Side-chain swaps in a minibinder against adenosylcobinamide kinase

The target is bacterial adenosylcobinamide kinase: MKRITLVTGGSRSGKSKHALELAVSYHNKAFIATAEPTDDEMRARIELHRRQRDASFFTVEEPIDLLAALKSLSENTEVVVLDCITVWLGNLFYRGKITDGTCPEIDAFLDSLEAPSCHLILVTNEVGMGVIPADAATRLFRDTAGSINQILAELAHEVILTVSGIPMKIK

The starting minibinder has this sequence: GLTNEELFARLVEAAKDPGKAGFVLDLLYETVGRILRREEELRAAREEPSPADRRLAELAKRAHQIFQEVMID

All structures and outcomes described here are computed predictions rather than measurements, and real binding may differ.

The first variant changes binder proline 18 to aspartate and scores about level with the starting design. This loop position trades packing against the target's Arg12 for a salt bridge with it, apparently an even exchange. The starting design remains the baseline, the best design so far, on which each new variant is built.

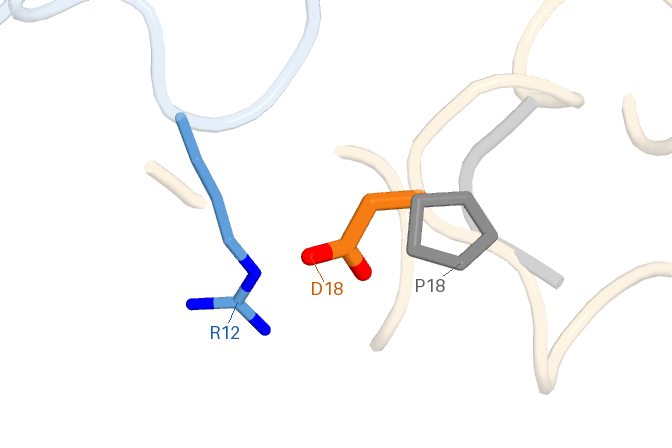
Proline 18 to aspartate beside target Arg12, with the old side chain in gray, the new one in orange and the target in blue. Each close-up shows one of several predicted models, with close polar atoms joined by dashes; the text goes by what most predictions agree on, which may be fewer bonds.

Swapping leucine 25 to arginine, in the binder's second helix, makes the modelled interaction much stronger. Leucine rests against the target's Val127. Arginine keeps that contact and adds a hydrogen bond to the backbone of target Gly128, while nearby packing shifts. Its long stem and polar tip probably suit this loop well enough to outweigh the like charge of target Arg142 nearby. The swap is carried forward.

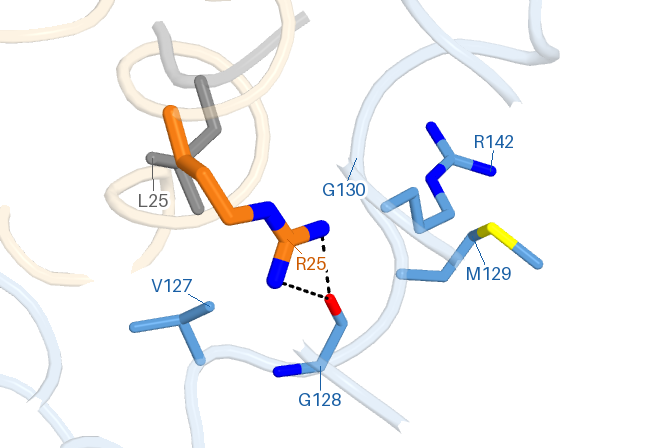
Leucine 25 to arginine, with target Val127, Gly128, Met129, Gly130 and Arg142.

Changing arginine 37 to histidine, further along that helix, gives a variant that scores far below the baseline. Arginine forms a salt bridge with the target's Asp135, whereas histidine finds no lasting partner, probably because it is shorter and mostly uncharged. Arg37 stays.

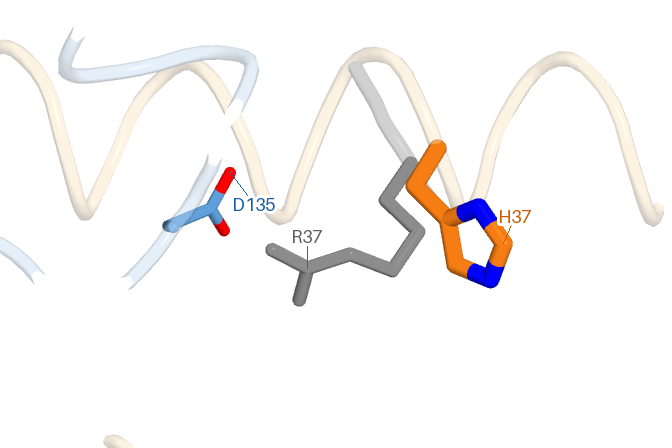
Arginine 37 to histidine, with target Asp135.

With a swap of tyrosine 29 to methionine, also in the second helix, the modelled interaction gets much weaker. Tyrosine lies against the target's Phe93, Thr138, Phe141 and Arg142. Methionine keeps all but Arg142, and binder Asp26 loses its hold on target Val131. A flexible chain seems a poor substitute for a broad ring here, and tyrosine is retained.

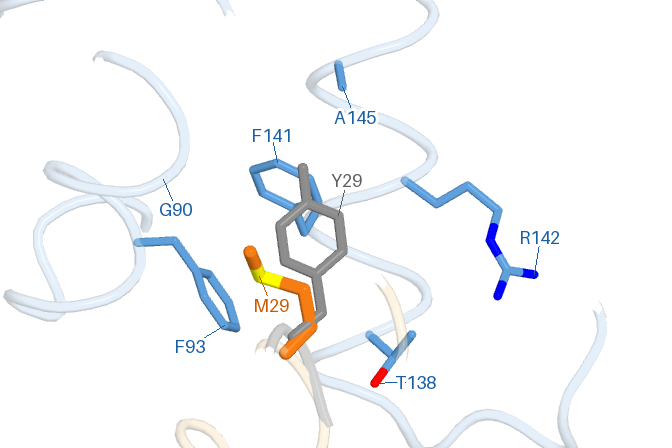
Tyrosine 29 to methionine, among target residues including Phe93, Thr138, Phe141 and Arg142.

In the binder's third helix, phenylalanine 67 to methionine scores far below the baseline and is set aside. The ring sits against the target's Thr86, Val87 and Gly90. With methionine the binder cannot be placed reliably, so its new contacts are unknown. A rigid, flat side chain may be needed to cover the surface left open by the glycine.

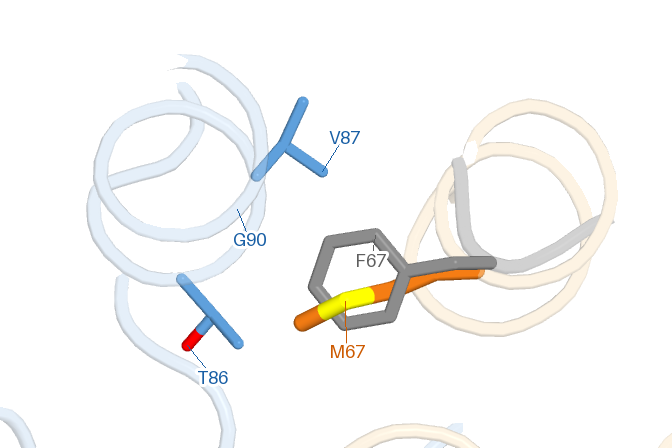
Phenylalanine 67 to methionine, with target Thr86, Val87 and Gly90.

One turn further on, swapping valine 70 to serine greatly weakens the modelled interaction. Valine only grazes the target's Ser11, yet the serine variant has no dependable predicted placement. So light a contact does not explain the loss, although the nonpolar side chain might support the binder's own structure. Valine is kept.

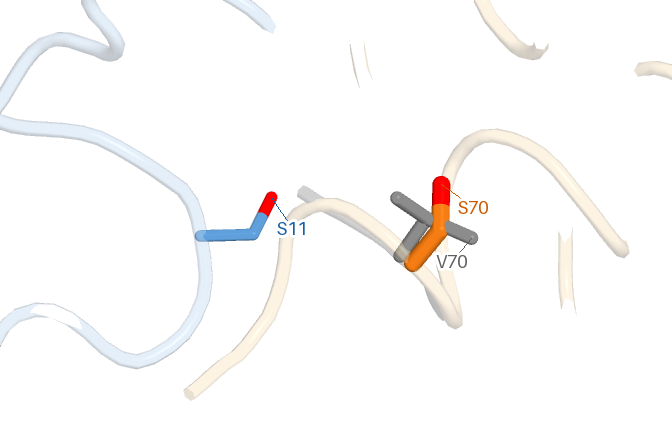
Valine 70 to serine, with target Ser11.

Back in the second helix, isoleucine 35 to arginine scores above the baseline. Isoleucine has no consistent contact with the target, but arginine lies against target Tyr94 and hydrogen bonds to its backbone. Binder Leu36 also meets target Gly96, while binder Asp26 loses its salt bridge to target Arg142. The gain plausibly comes from arginine's reach to an available backbone carbonyl. Arg35 joins Arg25 in the baseline.

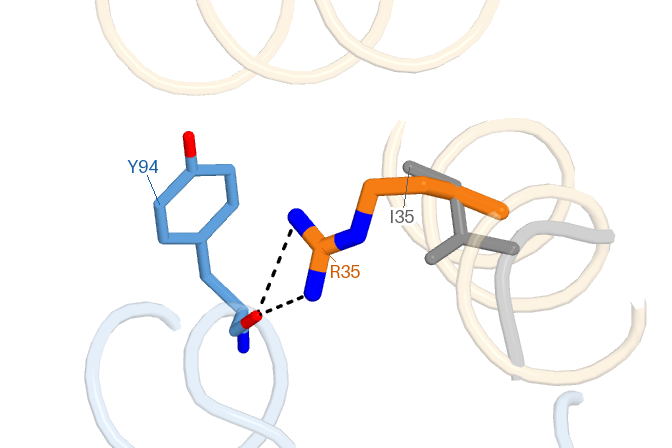
Isoleucine 35 to arginine, with target Tyr94.

The neighbouring swap, leucine 36 to threonine, makes the modelled interaction weaker. Leucine touches the target's Gly96, while threonine makes no persistent contact. The smaller, more polar side chain probably cannot span the gap, and the baseline keeps leucine.

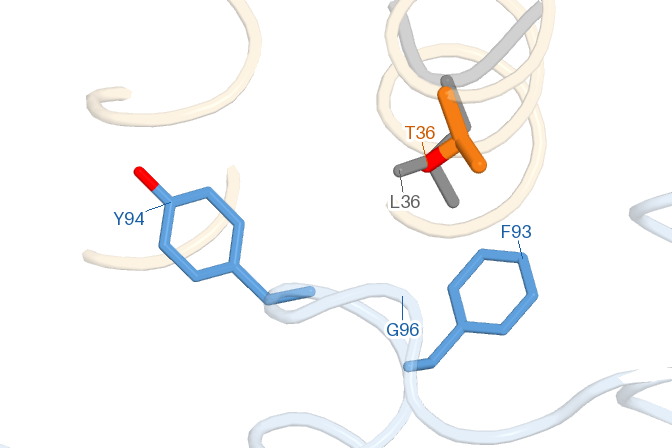
Leucine 36 to threonine, with target Phe93, Tyr94 and Gly96.

Changing alanine 60 to methionine in the third helix drops the variant far below the baseline. Alanine just brushes the target's Tyr94. Methionine packs against it, but binder Arg35 stops doing so, and binder His64 and Glu69 lose packing against target Asn91 and Met42, respectively. The added bulk may crowd an occupied site, and alanine stays.

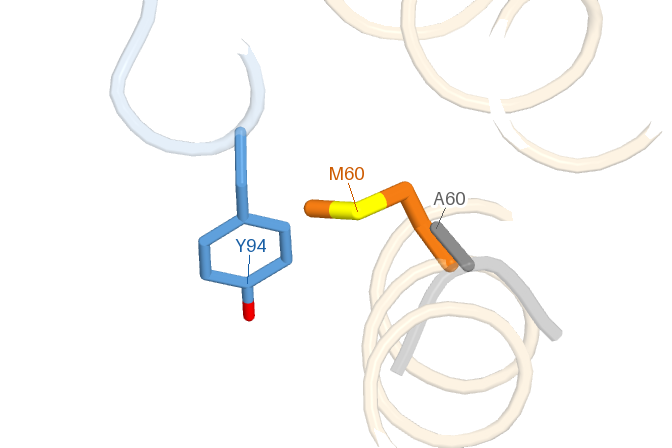
Alanine 60 to methionine, with target Tyr94.

The swap of arginine 34 to histidine, in the second helix, leaves the modelled interaction much weaker and is not kept. Arginine has no stable partner on the target, and histidine only skims target Asp135, so direct contacts offer little explanation. The effect may be indirect: among other shifts, binder Arg25 and Gln68 lose packing against target Val127 and Ala35, respectively.

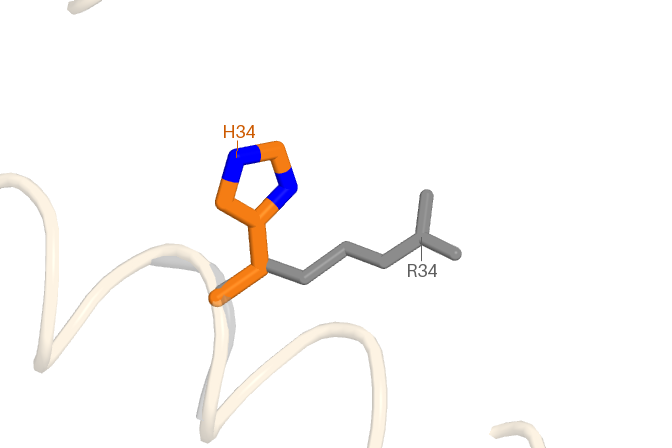
Arginine 34 to histidine, with no target residue near enough to be drawn.

A variant changing binder tyrosine 29 to leucine scores far below the baseline, so tyrosine remains. Leucine still meets the target's Phe93, Thr138 and Phe141, and the hydrogen bond from its backbone to Thr138 survives. Like methionine, however, it misses target Arg142. Binder Asp73 also loses a salt bridge to target Lys15. Together, the two replacements suggest that hydrophobicity is not enough without tyrosine's shape and reach.

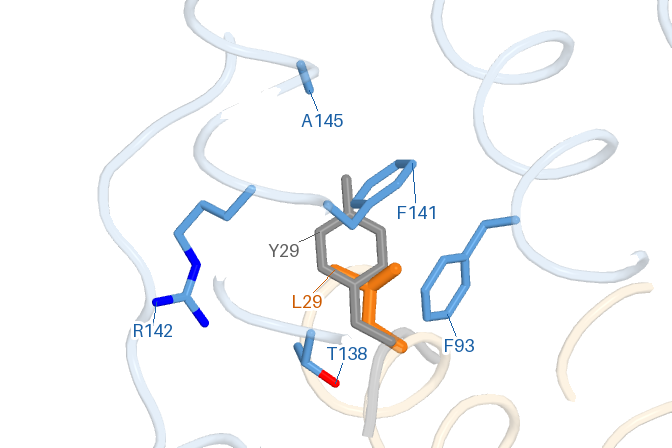
Tyrosine 29 to leucine, with target Phe93, Thr138, Phe141, Arg142 and Ala145.

On swapping leucine 28 to phenylalanine in the second helix, the modelled interaction gets stronger. Leucine makes no sustained contact, whereas the ring settles against the target's Gly90 and Phe93, with no changes in contact elsewhere. It likely fills space over the glycine while gaining an aromatic neighbour. Phe28 enters the baseline.

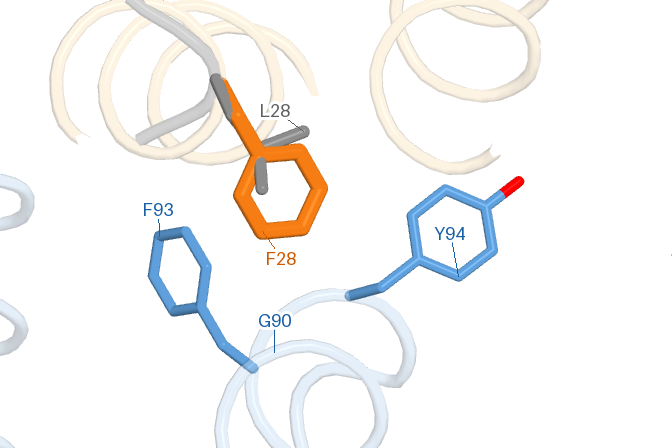
Leucine 28 to phenylalanine, with target Gly90, Phe93 and Tyr94.

Near the start of the same helix, alanine 21 to serine leaves the modelled interaction essentially unchanged. Alanine packs against the target's Val127, while serine makes only glancing contact with target Ser11, Asn125 and Val127. The hydroxyl appears to be tolerated without adding anything, and the baseline stands.

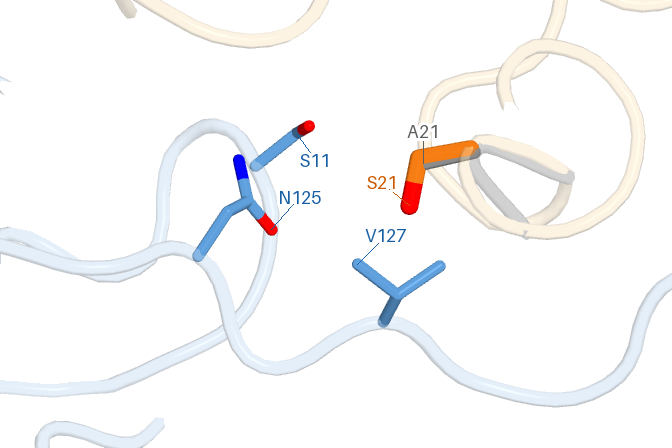
Alanine 21 to serine, with target Ser11, Asn125 and Val127.

Changing glutamate 30 to tyrosine, in the middle of that helix, scores on a par with the baseline. Glutamate sits near the like charge of target Asp135, and tyrosine packs against that residue instead. Removing a repulsion might be expected to help, but water may already screen the charges. The swap is not adopted.

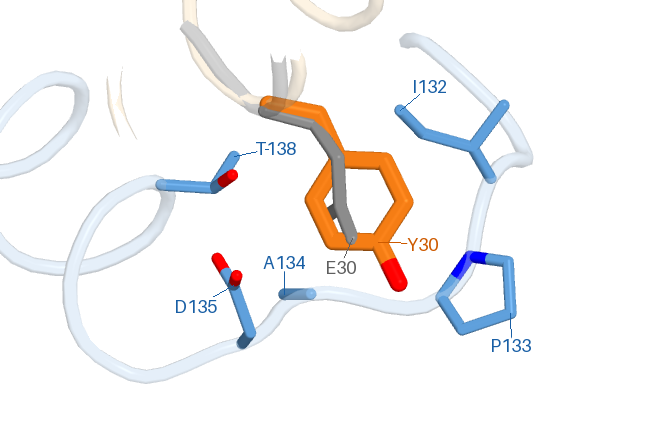
Glutamate 30 to tyrosine, with target Ile132, Pro133, Ala134, Asp135 and Thr138.

Swapping binder alanine 21 to glutamate makes no appreciable difference to the modelled interaction. In place of alanine's contact with target Val127, glutamate lies against target Gly10 and Ser11 and hydrogen bonds to Asn125 and to both the backbone and side chain of Ser11. The cost of stripping water from a carboxylate may cancel these gains. Alanine is retained.

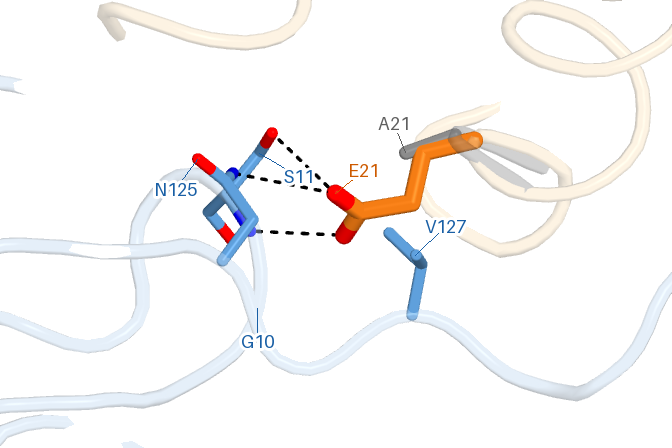
Alanine 21 to glutamate, with target Gly10, Ser11, Asn125 and Val127.

The best design overall combines leucine 25 to arginine, leucine 28 to phenylalanine and isoleucine 35 to arginine. It scores far above the starting design, and its interface is predicted with confidence.

Its sequence is: GLTNEELFARLVEAAKDPGKAGFVRDLFYETVGRRLRREEELRAAREEPSPADRRLAELAKRAHQIFQEVMID

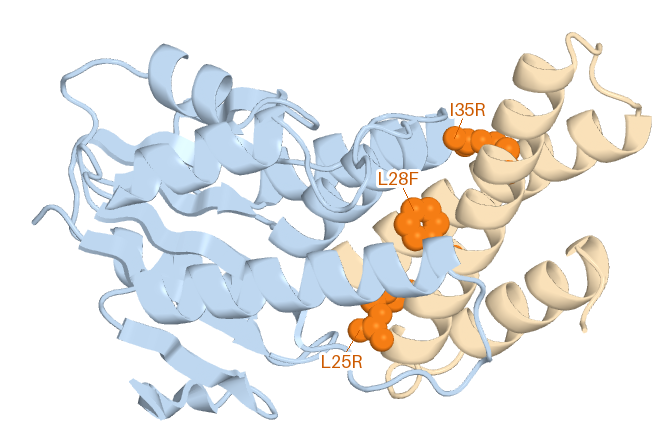
The whole final complex, with the target in pale blue, the binder in pale orange and the side chains that differ from the start as orange spheres.

Against this target, the predictions favor aromatic side chains at binder positions 28, 29 and 67, covering the target's helical surface around Thr86, Gly90, Phe93 and Phe141, with binder Tyr29 extending to target Arg142. Around these rings they favor arginines that reach a polar partner on the target: position 25 to the Gly128 backbone, 35 to the Tyr94 backbone and 37 to Asp135. They also prefer binder Leu36 to threonine and, for less evident reasons, Val70 to serine and Arg34 to histidine.

The changes to avoid, on these predictions, are replacing the rings with aliphatic chains, shortening the side chains that just reach the target, and adding bulk at binder position 60 beside target Tyr94. The swaps tried at binder positions 18, 21 and 30 are tolerated, but they show that a new salt bridge, extra hydrogen bonds or relief of a like charge need not strengthen predicted binding.